Nanobody substitutions against a four-helix bundle

A glutamate near the end of a helix is the most distinctive residue of this site, with the backbone of the nanobody's CDR2 loop wrapped around it. The target is a four-helix bundle protein from the Parcubacteria group, possibly one domain of a larger chain. All structures and outcomes here are computed, so they reflect predicted interface quality and not measured affinity.

Target sequence: MFRFEELDIWRLSVDYGKGCYAIASEFPKHELFALGSQLRRASLSISNNIAEGSVGSSANFKKYINTAIGSVLETVNILNFAYEIGYINLDIKKEKYNQAELLIKKMRSFANSLD

Starting nanobody: QVKLEESGGGLVQAGGSLRLSCAASERSLSDYAMAWFRQAPGAEREFVAVIGWRGLVTYYADSVKGRFTISRDNAKVTVYLQMNNLKREDTAVYFCAVGRGGSLQPKEEYFDYWGQGTQVTVSS

Computed backbone of the complex, before any changes:
Amino acid sequence: MFRFEELDIWRLSVDYGKGCYAIASEFPKHELFALGSQLRRASLSISNNIAEGSVGSSANFKKYINTAIGSVLETVNILNFAYEIGYINLDIKKEKYNQAELLIKKMRSFANSLD
Amino acid sequence: QVKLEESGGGLVQAGGSLRLSCAASERSLSDYAMAWFRQAPGAEREFVAVIGWRGLVTYYADSVKGRFTISRDNAKVTVYLQMNNLKREDTAVYFCAVGRGGSLQPKEEYFDYWGQGTQVTVSS
């Protein structure tokens, strides 16, 4: 079992990312290689950065966690845009917003513990 | 000409179950979100549930959460509504709908095609 597989933030990032990935896959078919592609890429990047950062020093890991936070915020921005253009409803947007907020809090707490 | 044909409606006792089906006449409709709406006598048509065209995301009206399940079979271009623990207030004509705009929206204007409806009556 690799170090990153033991981390709560990794598991939460995978779960969050899977939800965003599913939403991206439901966008109209013409978005497959446009908005959908962008959201799918950002969704996977969250847990990818945690996994990649787990092999290095604490300072390096903090840098990767900050990048992962950036990817979470990218998904929040894309989901808001999807809501505004009518692809998802407000309740779906709010649910993902709340999950993103919690995930970022946990990632920041974890990064601070690496001091 | 696009046609949506609902089936599976009928009379059922409160607490009972029904499964509605809606088959689309054209294969191209497998690329569309599918939804169920319902209209009780003297009421406006209201949203029940929607499923994305990939079948990965669903969304339900609060009044049916935990009791109803929407699903689809893209090979048959068919959407289903499994209705459990039915209540008298579920009595309505149920309409299936198909559309592209916003796909996961609970609003009628996002749906381009509508079935004729199937009656569900829940008796005490």

Numbering runs sequentially along each chain, with no antibody scheme. The glutamate is target Glu26, which accepts hydrogen bonds from the backbone of binder residues 53 to 57. Binder Asp31 in CDR1 reaches target Lys29, while binder Tyr59 and CDR3 face the target stretch from Gly86 to Ile92. Each mutant is built on the current lead, initially the starting nanobody, and compared with it. Its substitutions are kept only if it takes over.

We begin with Asp31Val in CDR1, where the aspartate lies against target Lys29 and forms a salt bridge with it. The substitution is predicted to destabilize the complex strongly. No reliable binding arrangement emerges, probably because valine offers no charge to pair with the lysine.

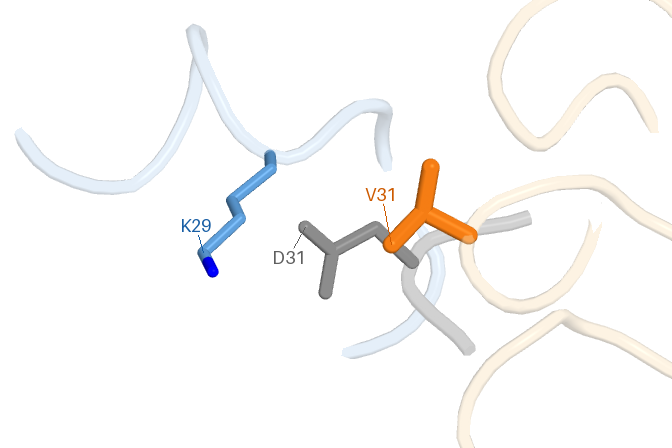
Asp31Val beside target Lys29, with the old side chain gray, the new one orange and the target's residues blue. Dashes in these pictures mark polar contacts in a single prediction; the description keeps to bonds found in a majority of the models.

The next mutant combines Gly55Ser in CDR2 with Leu104Phe in CDR3. Gly55 hydrogen-bonds through its backbone to target Glu26; Leu104 does likewise to target Asn89 and rests on Ile92. The predicted effect is negative. Both bonds survive and the phenylalanine also reaches Glu26, but binder Gln105 loses its bond to the target's Gly86 backbone. The ring may nudge CDR3, though the serine could also be responsible.

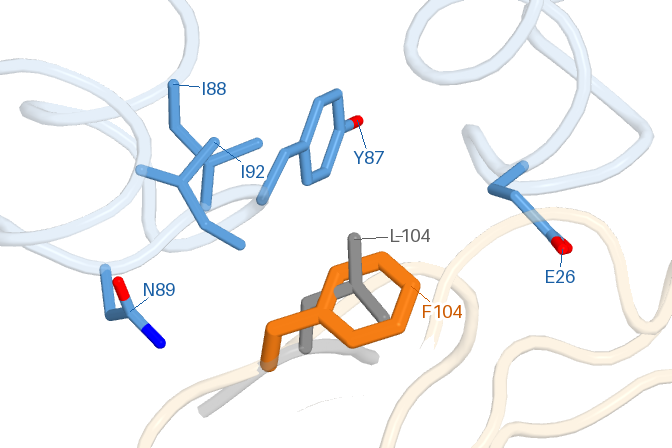
Leu104Phe among target Glu26, Tyr87, Ile88, Asn89 and Ile92.

Gly52Phe and Val57Tyr both lie in CDR2. The glycine just grazes target Glu26, while the valine sits against target Ala22, Ile23 and Glu26 and gives the glutamate a backbone hydrogen bond. The pair is predicted to destabilize the complex severely. The model cannot place this mutant with confidence, which suggests too little room for one or both rings.

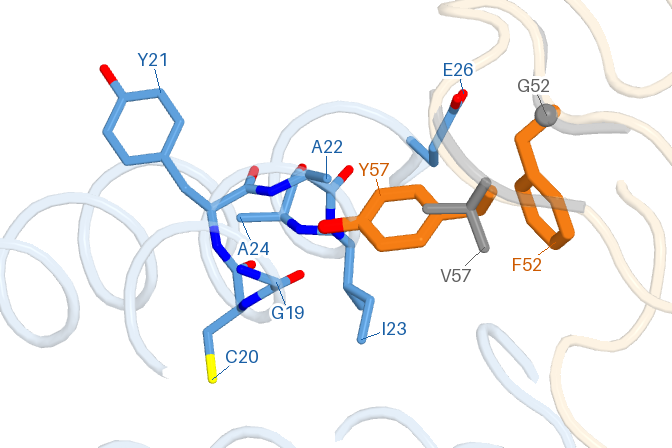
Val57Tyr and Gly52Phe laid onto the earlier design's pose, near target Ala22, Ile23 and Glu26.

Now take Trp53Arg in CDR2 with Ser103Ala in CDR3. The tryptophan lies across target Glu26 and Lys29 and hydrogen-bonds to the Glu26 and Phe27 backbone, and the serine also bonds to the Glu26 backbone. The predicted effect is positive, and this mutant becomes the current lead. Arginine keeps the packing and the Phe27 bond, whereas alanine only brushes target Gly86 and Tyr87. Binder Leu104 gains a backbone-to-backbone bond with target Asn89, so CDR3 may seat better, though neither substitution can be credited alone.

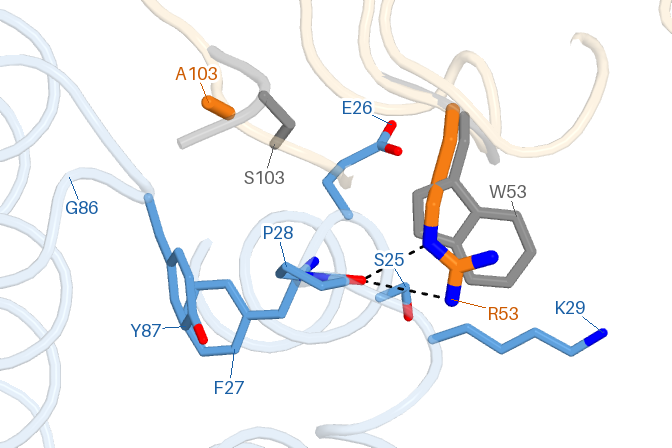
Trp53Arg and Ser103Ala with target Ser25 to Lys29, Gly86 and Tyr87.

Leu56Thr and Tyr59Ile come together in CDR2. The leucine touches target Ala22 and bonds through its backbone to Glu26; the tyrosine covers target Asn89, Asp91 and Ile92 and hydrogen-bonds to Asp91. The predicted effect is strongly negative. There is no trustworthy structure to inspect, but isoleucine lacks tyrosine's reach and hydroxyl, and two new beta-branched residues may strain the loop.

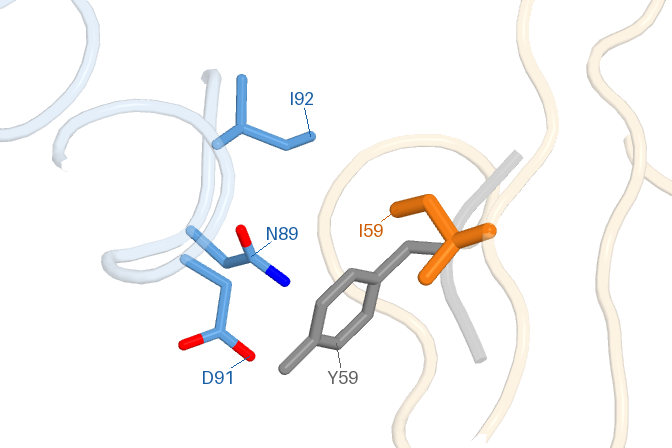
Tyr59Ile near target Asn89, Asp91 and Ile92.

Gly102Ala adds a methyl group to a CDR3 residue in faint contact with target Glu26, Pro28 and Tyr87. It is predicted to destabilize the complex. The alanine makes no consistent contact with the target, so the contacts say little about why; the loop's shape may have changed.

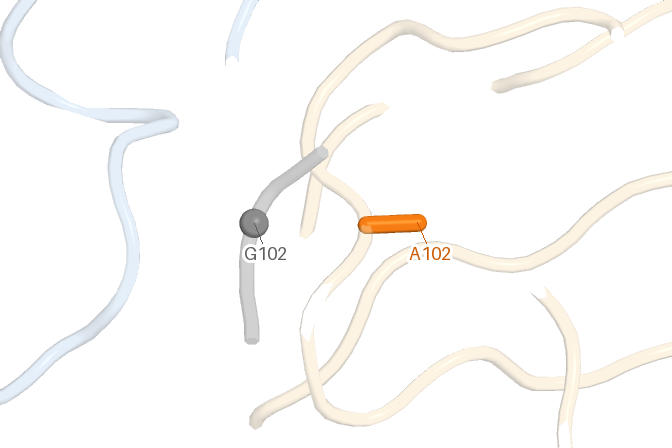
Gly102Ala with the old binder laid onto the new pose, and no target residue close enough to be drawn.

Asp31Glu is paired with Leu104Phe. The aspartate holds its salt bridge to target Lys29, and the leucine now lies against target Glu26, Ile88 and Ile92, with backbone-to-backbone bonds to Tyr87 and Asn89. Together they are predicted to destabilize the complex greatly. Glutamate barely reaches the lysine despite its unchanged charge, so length seems to matter. Phenylalanine keeps the packing but loses the backbone pairing, and either loss could contribute.

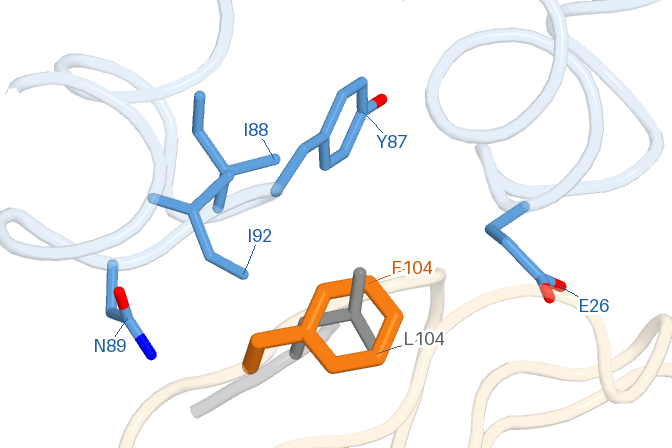
Leu104Phe with target Glu26, Tyr87 to Asn89 and Ile92.

Pro106Asp replaces a CDR3 proline that leans on target Asn89. The substitution is predicted to stabilize the complex and joins the current lead. Aspartate leans on the same residue, while binder Arg54 loses touch with target Ser25 and binder Leu104 gives up a hydrogen bond to Asn89. These contacts do not explain the gain, although removing the proline ring might let the loop relax.

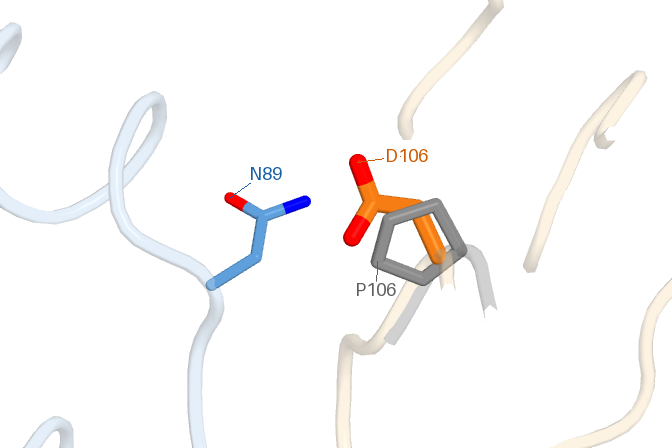
Pro106Asp next to target Asn89.

Arg53Trp restores the original residue, this time with Ala103Pro. The arginine lies along target Glu26 and Lys29 and bonds to the Phe27 backbone; the alanine skims target Glu26, Phe27, Gly86 and Tyr87. The predicted effect is neutral, so the current lead stays. Tryptophan recovers its earlier contacts, and proline settles against target Pro28 and Tyr87. Both long side chains appear workable at position 53, unless the proline masks a difference.

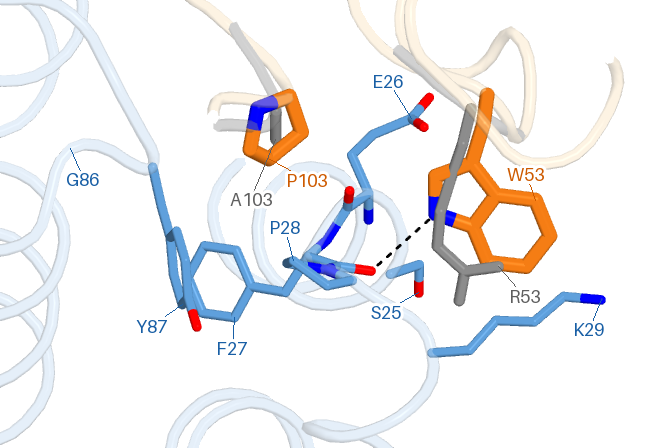
Arg53Trp and Ala103Pro with target Ser25 to Lys29, Gly86 and Tyr87.

Arg53Asn shortens the side chain spanning target Glu26 and Lys29, and Tyr59Phe removes the hydroxyl that bonds to target Asp91. This mutant is predicted to destabilize the complex sharply. Asparagine retains only the backbone bond to Glu26, and phenylalanine keeps the packing without the hydrogen bond. Binder Asp106 also comes close to the like-charged Asp91. Lost contacts and repulsion are both plausible causes.

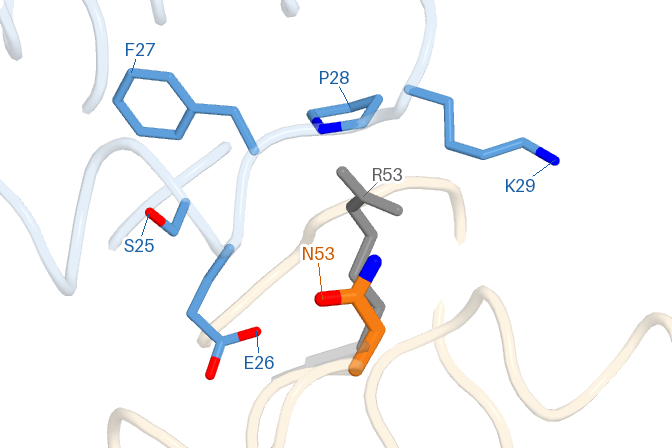
Arg53Asn beside target Ser25 to Lys29.

Gly52Leu changes only the glycine at the fringe of target Glu26. Its predicted effect is strongly negative. As with the mutant carrying phenylalanine here, no dependable complex is modelled. A bulky side chain probably distorts the loop that cradles the glutamate, so sparse contact need not mean spare room.

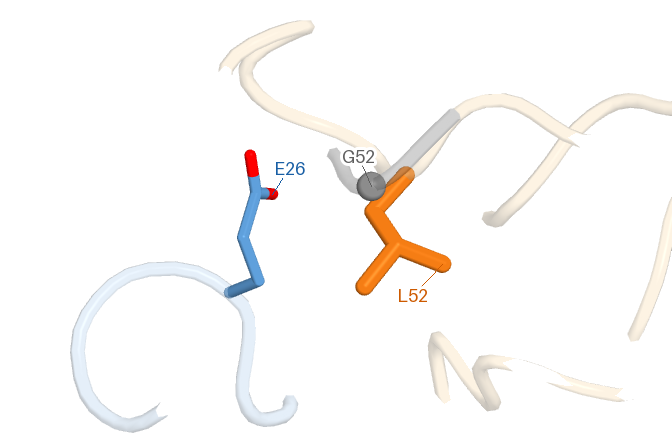
Gly52Leu near target Glu26.

Consider Arg53Tyr with Gln105Tyr. The arginine contacts target Glu26, Phe27 and Lys29, while the CDR3 glutamine hydrogen-bonds to the backbone of target Gly86 and Ile88 and rests against Gly86 and Asn89. The predicted effect is negative and large. Tyr53 reproduces the arginine's contacts. Tyr105 spreads over Gly86 to Asn89 and trades the Gly86 bond for one to the target's Tyr83 backbone, as binder Leu104 and Asp106 lose packing. That points toward position 105, without isolating it.

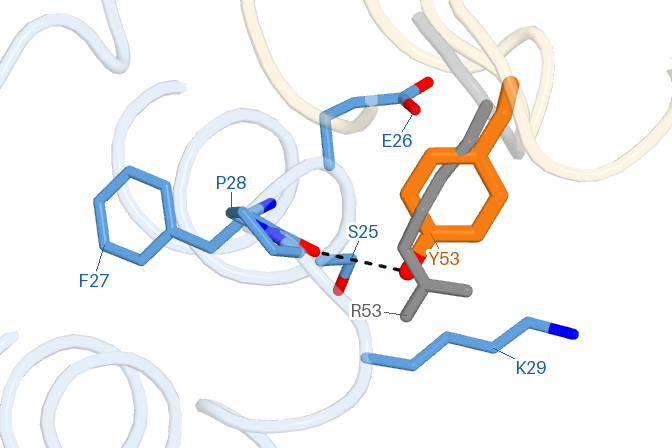
Arg53Tyr beside target Ser25 to Lys29.

In the mutant with Leu56Met and Leu104Pro, the first leucine touches target Ala22 and bonds to Glu26. The second contacts target Glu26, Ile88 and Ile92 and pairs with the Tyr87 and Asn89 backbone. The substitutions are predicted to destabilize the complex badly, and the binder's placement becomes uncertain. Proline has no backbone NH to donate, making it the likelier cause, though methionine is not tested alone.

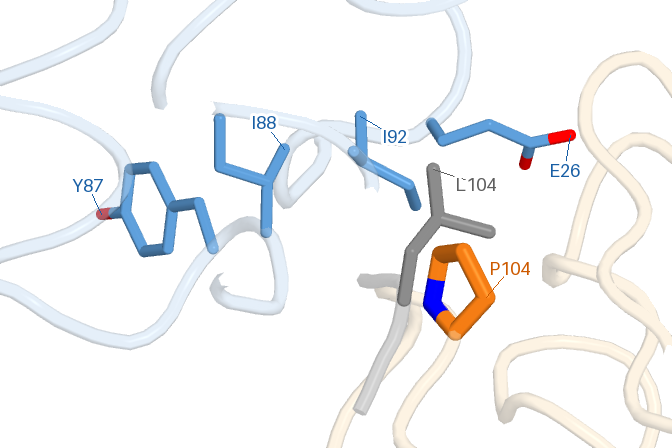
Leu104Pro with target Glu26, Tyr87, Ile88 and Ile92.

Arg54Val alters a CDR2 residue that lies against target Glu26 and bonds to it through the backbone. Predicted stability is essentially unchanged, and arginine is retained. Valine keeps both interactions and also touches target Ser25, so a positive charge seems unnecessary here.

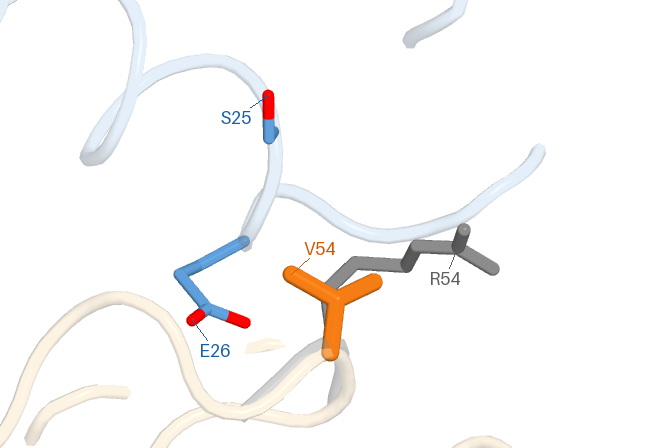
Arg54Val with target Ser25 and Glu26.

Arg54Gly removes that same side chain from beside target Glu26 altogether. Here the predicted effect is negative. The backbone bond persists, but the packing disappears. Read alongside valine, this suggests that some side chain is useful, either to cover the helix or to restrain the loop.

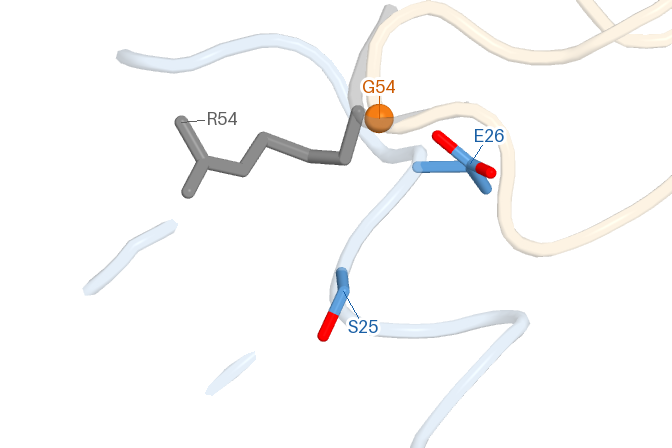
Arg54Gly with target Ser25 and Glu26.

Gly101Arg and Gly102Asn replace neighbouring CDR3 glycines, the first lightly touching target Pro28 and Tyr87, the second Gly86 and Tyr87. The pair is predicted to stabilize the complex, and both enter the current lead. The new residues still only graze the target, but binder Ala103 now meets target Phe27 and binder Tyr110 meets Gly86, while Arg54 and Leu104 shed some packing. The benefit may come from a reshaped loop. Since alanine at 102 fared worse, simply replacing glycine is not a sufficient explanation.

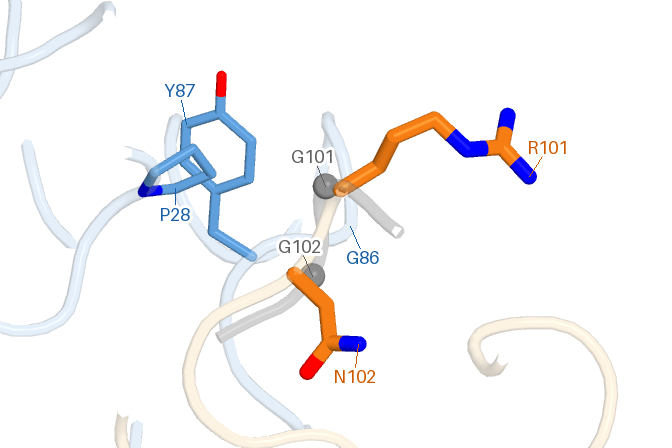
Gly101Arg and Gly102Asn near target Pro28, Gly86 and Tyr87.

Val57Ser and Tyr59His change the valine on target Ala22, Ile23 and Glu26, and the tyrosine bonded to target Asp91. They are predicted to destabilize the complex. Serine holds on to Glu26 but leaves the nonpolar Ala22 and Ile23. Histidine bonds to Asn89 in place of Asp91, and binder Asp106 again approaches that like charge. Either substitution could account for the decline.

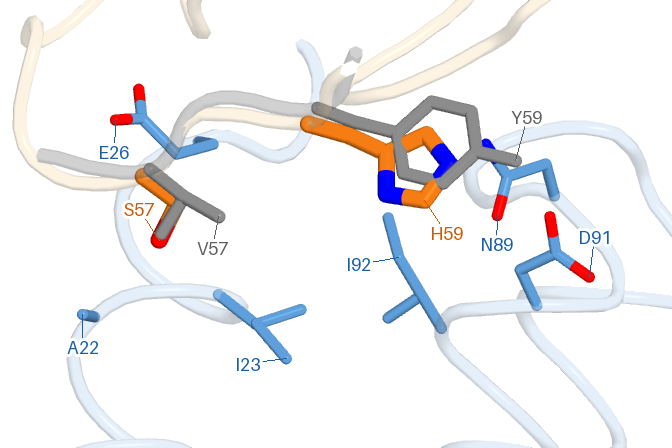
Val57Ser and Tyr59His with target Ala22, Ile23, Glu26, Asn89, Asp91 and Ile92.

Gln105Phe stands alone, replacing the amide that bonds to the backbone of target Gly86 and Ile88. The predicted effect is heavily negative. The ring lies broadly over Gly86 to Asn89 but makes neither bond, and binder Ala103 loses its backbone pairing with target Tyr87. Together with the tyrosine mutant, this suggests that extra aromatic packing cannot replace a well-placed amide.

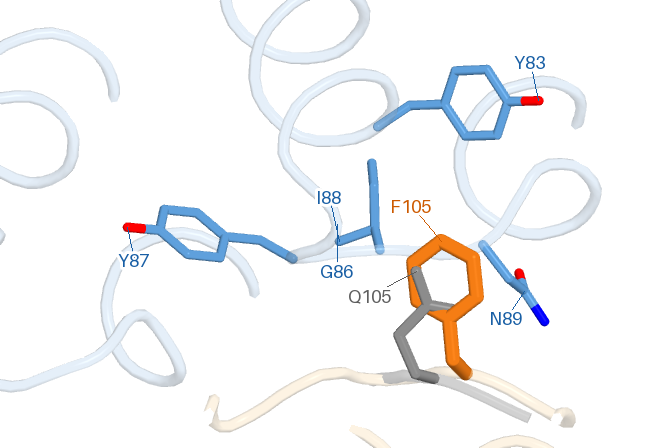
Gln105Phe among target Tyr83 and Gly86 to Asn89.

Leu56Phe enlarges the CDR2 residue that touches target Ala22 and bonds through its backbone to Glu26. It is predicted to leave stability about the same, and leucine stays. The ring contacts Ser25 instead of Ala22 and keeps the Glu26 bond, while binder Arg53 loses a bond to the Ser25 backbone. The exchanges seem to balance.

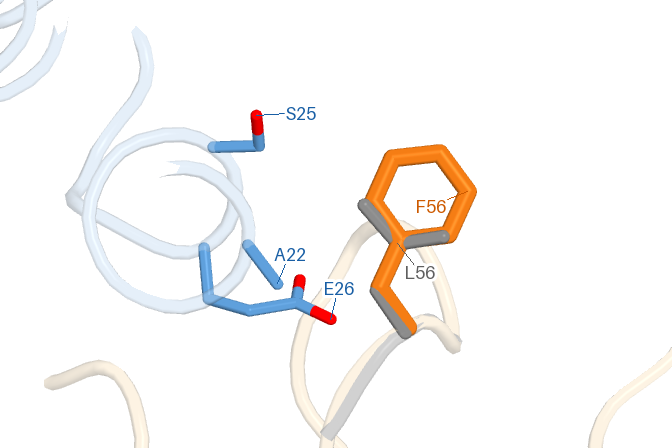
Leu56Phe with target Ala22, Ser25 and Glu26.

The best design overall carries Trp53Arg, Gly101Arg, Gly102Asn, Ser103Ala and Pro106Asp. Its interface is modelled with confidence, and it is predicted to form a far more stable complex than the starting nanobody.

Final nanobody: QVKLEESGGGLVQAGGSLRLSCAASERSLSDYAMAWFRQAPGAEREFVAVIGRRGLVTYYADSVKGRFTISRDNAKVTVYLQMNNLKREDTAVYFCAVGRRNALQDKEEYFDYWGQGTQVTVSS

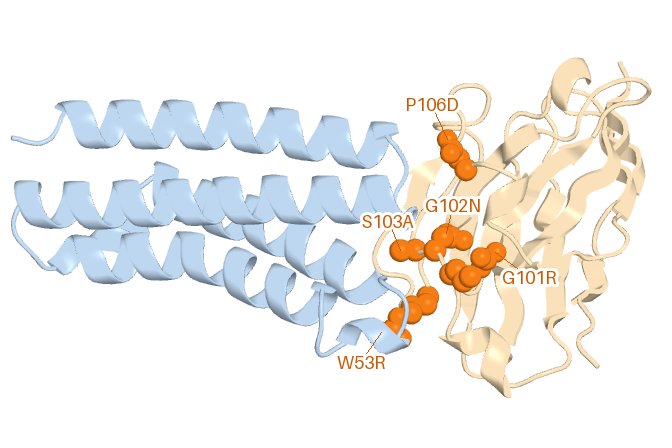
The whole final complex, with the target pale blue, the binder pale orange and the side chains that differ from the start as orange spheres.

The predictions favor a binder that surrounds target Glu26 with backbone hydrogen bonds from positions 53 to 57, with glycine kept at 52. They favor a long side chain such as arginine or tryptophan at 53, something larger than glycine at 54, and leucine or phenylalanine at 56. Asp31 suits target Lys29. Val57 suits the nonpolar Ala22 and Ile23, and Tyr59 offers a ring to Ile92 and a hydroxyl to Asp91, although the evidence for these two comes from paired substitutions.

Along the target's loop from Gly86 to Asn89, the predictions favor backbone pairing through Ala103 and Leu104 and the amide of Gln105, supported by aspartate at 106 and the Arg101 and Asn102 pair. They argue against bulk at 52, loss of the aspartate at 31, rings at 105 and, less certainly, phenylalanine or proline at 104. Across this site, they favor keeping the hydrogen bonds in place over covering more surface.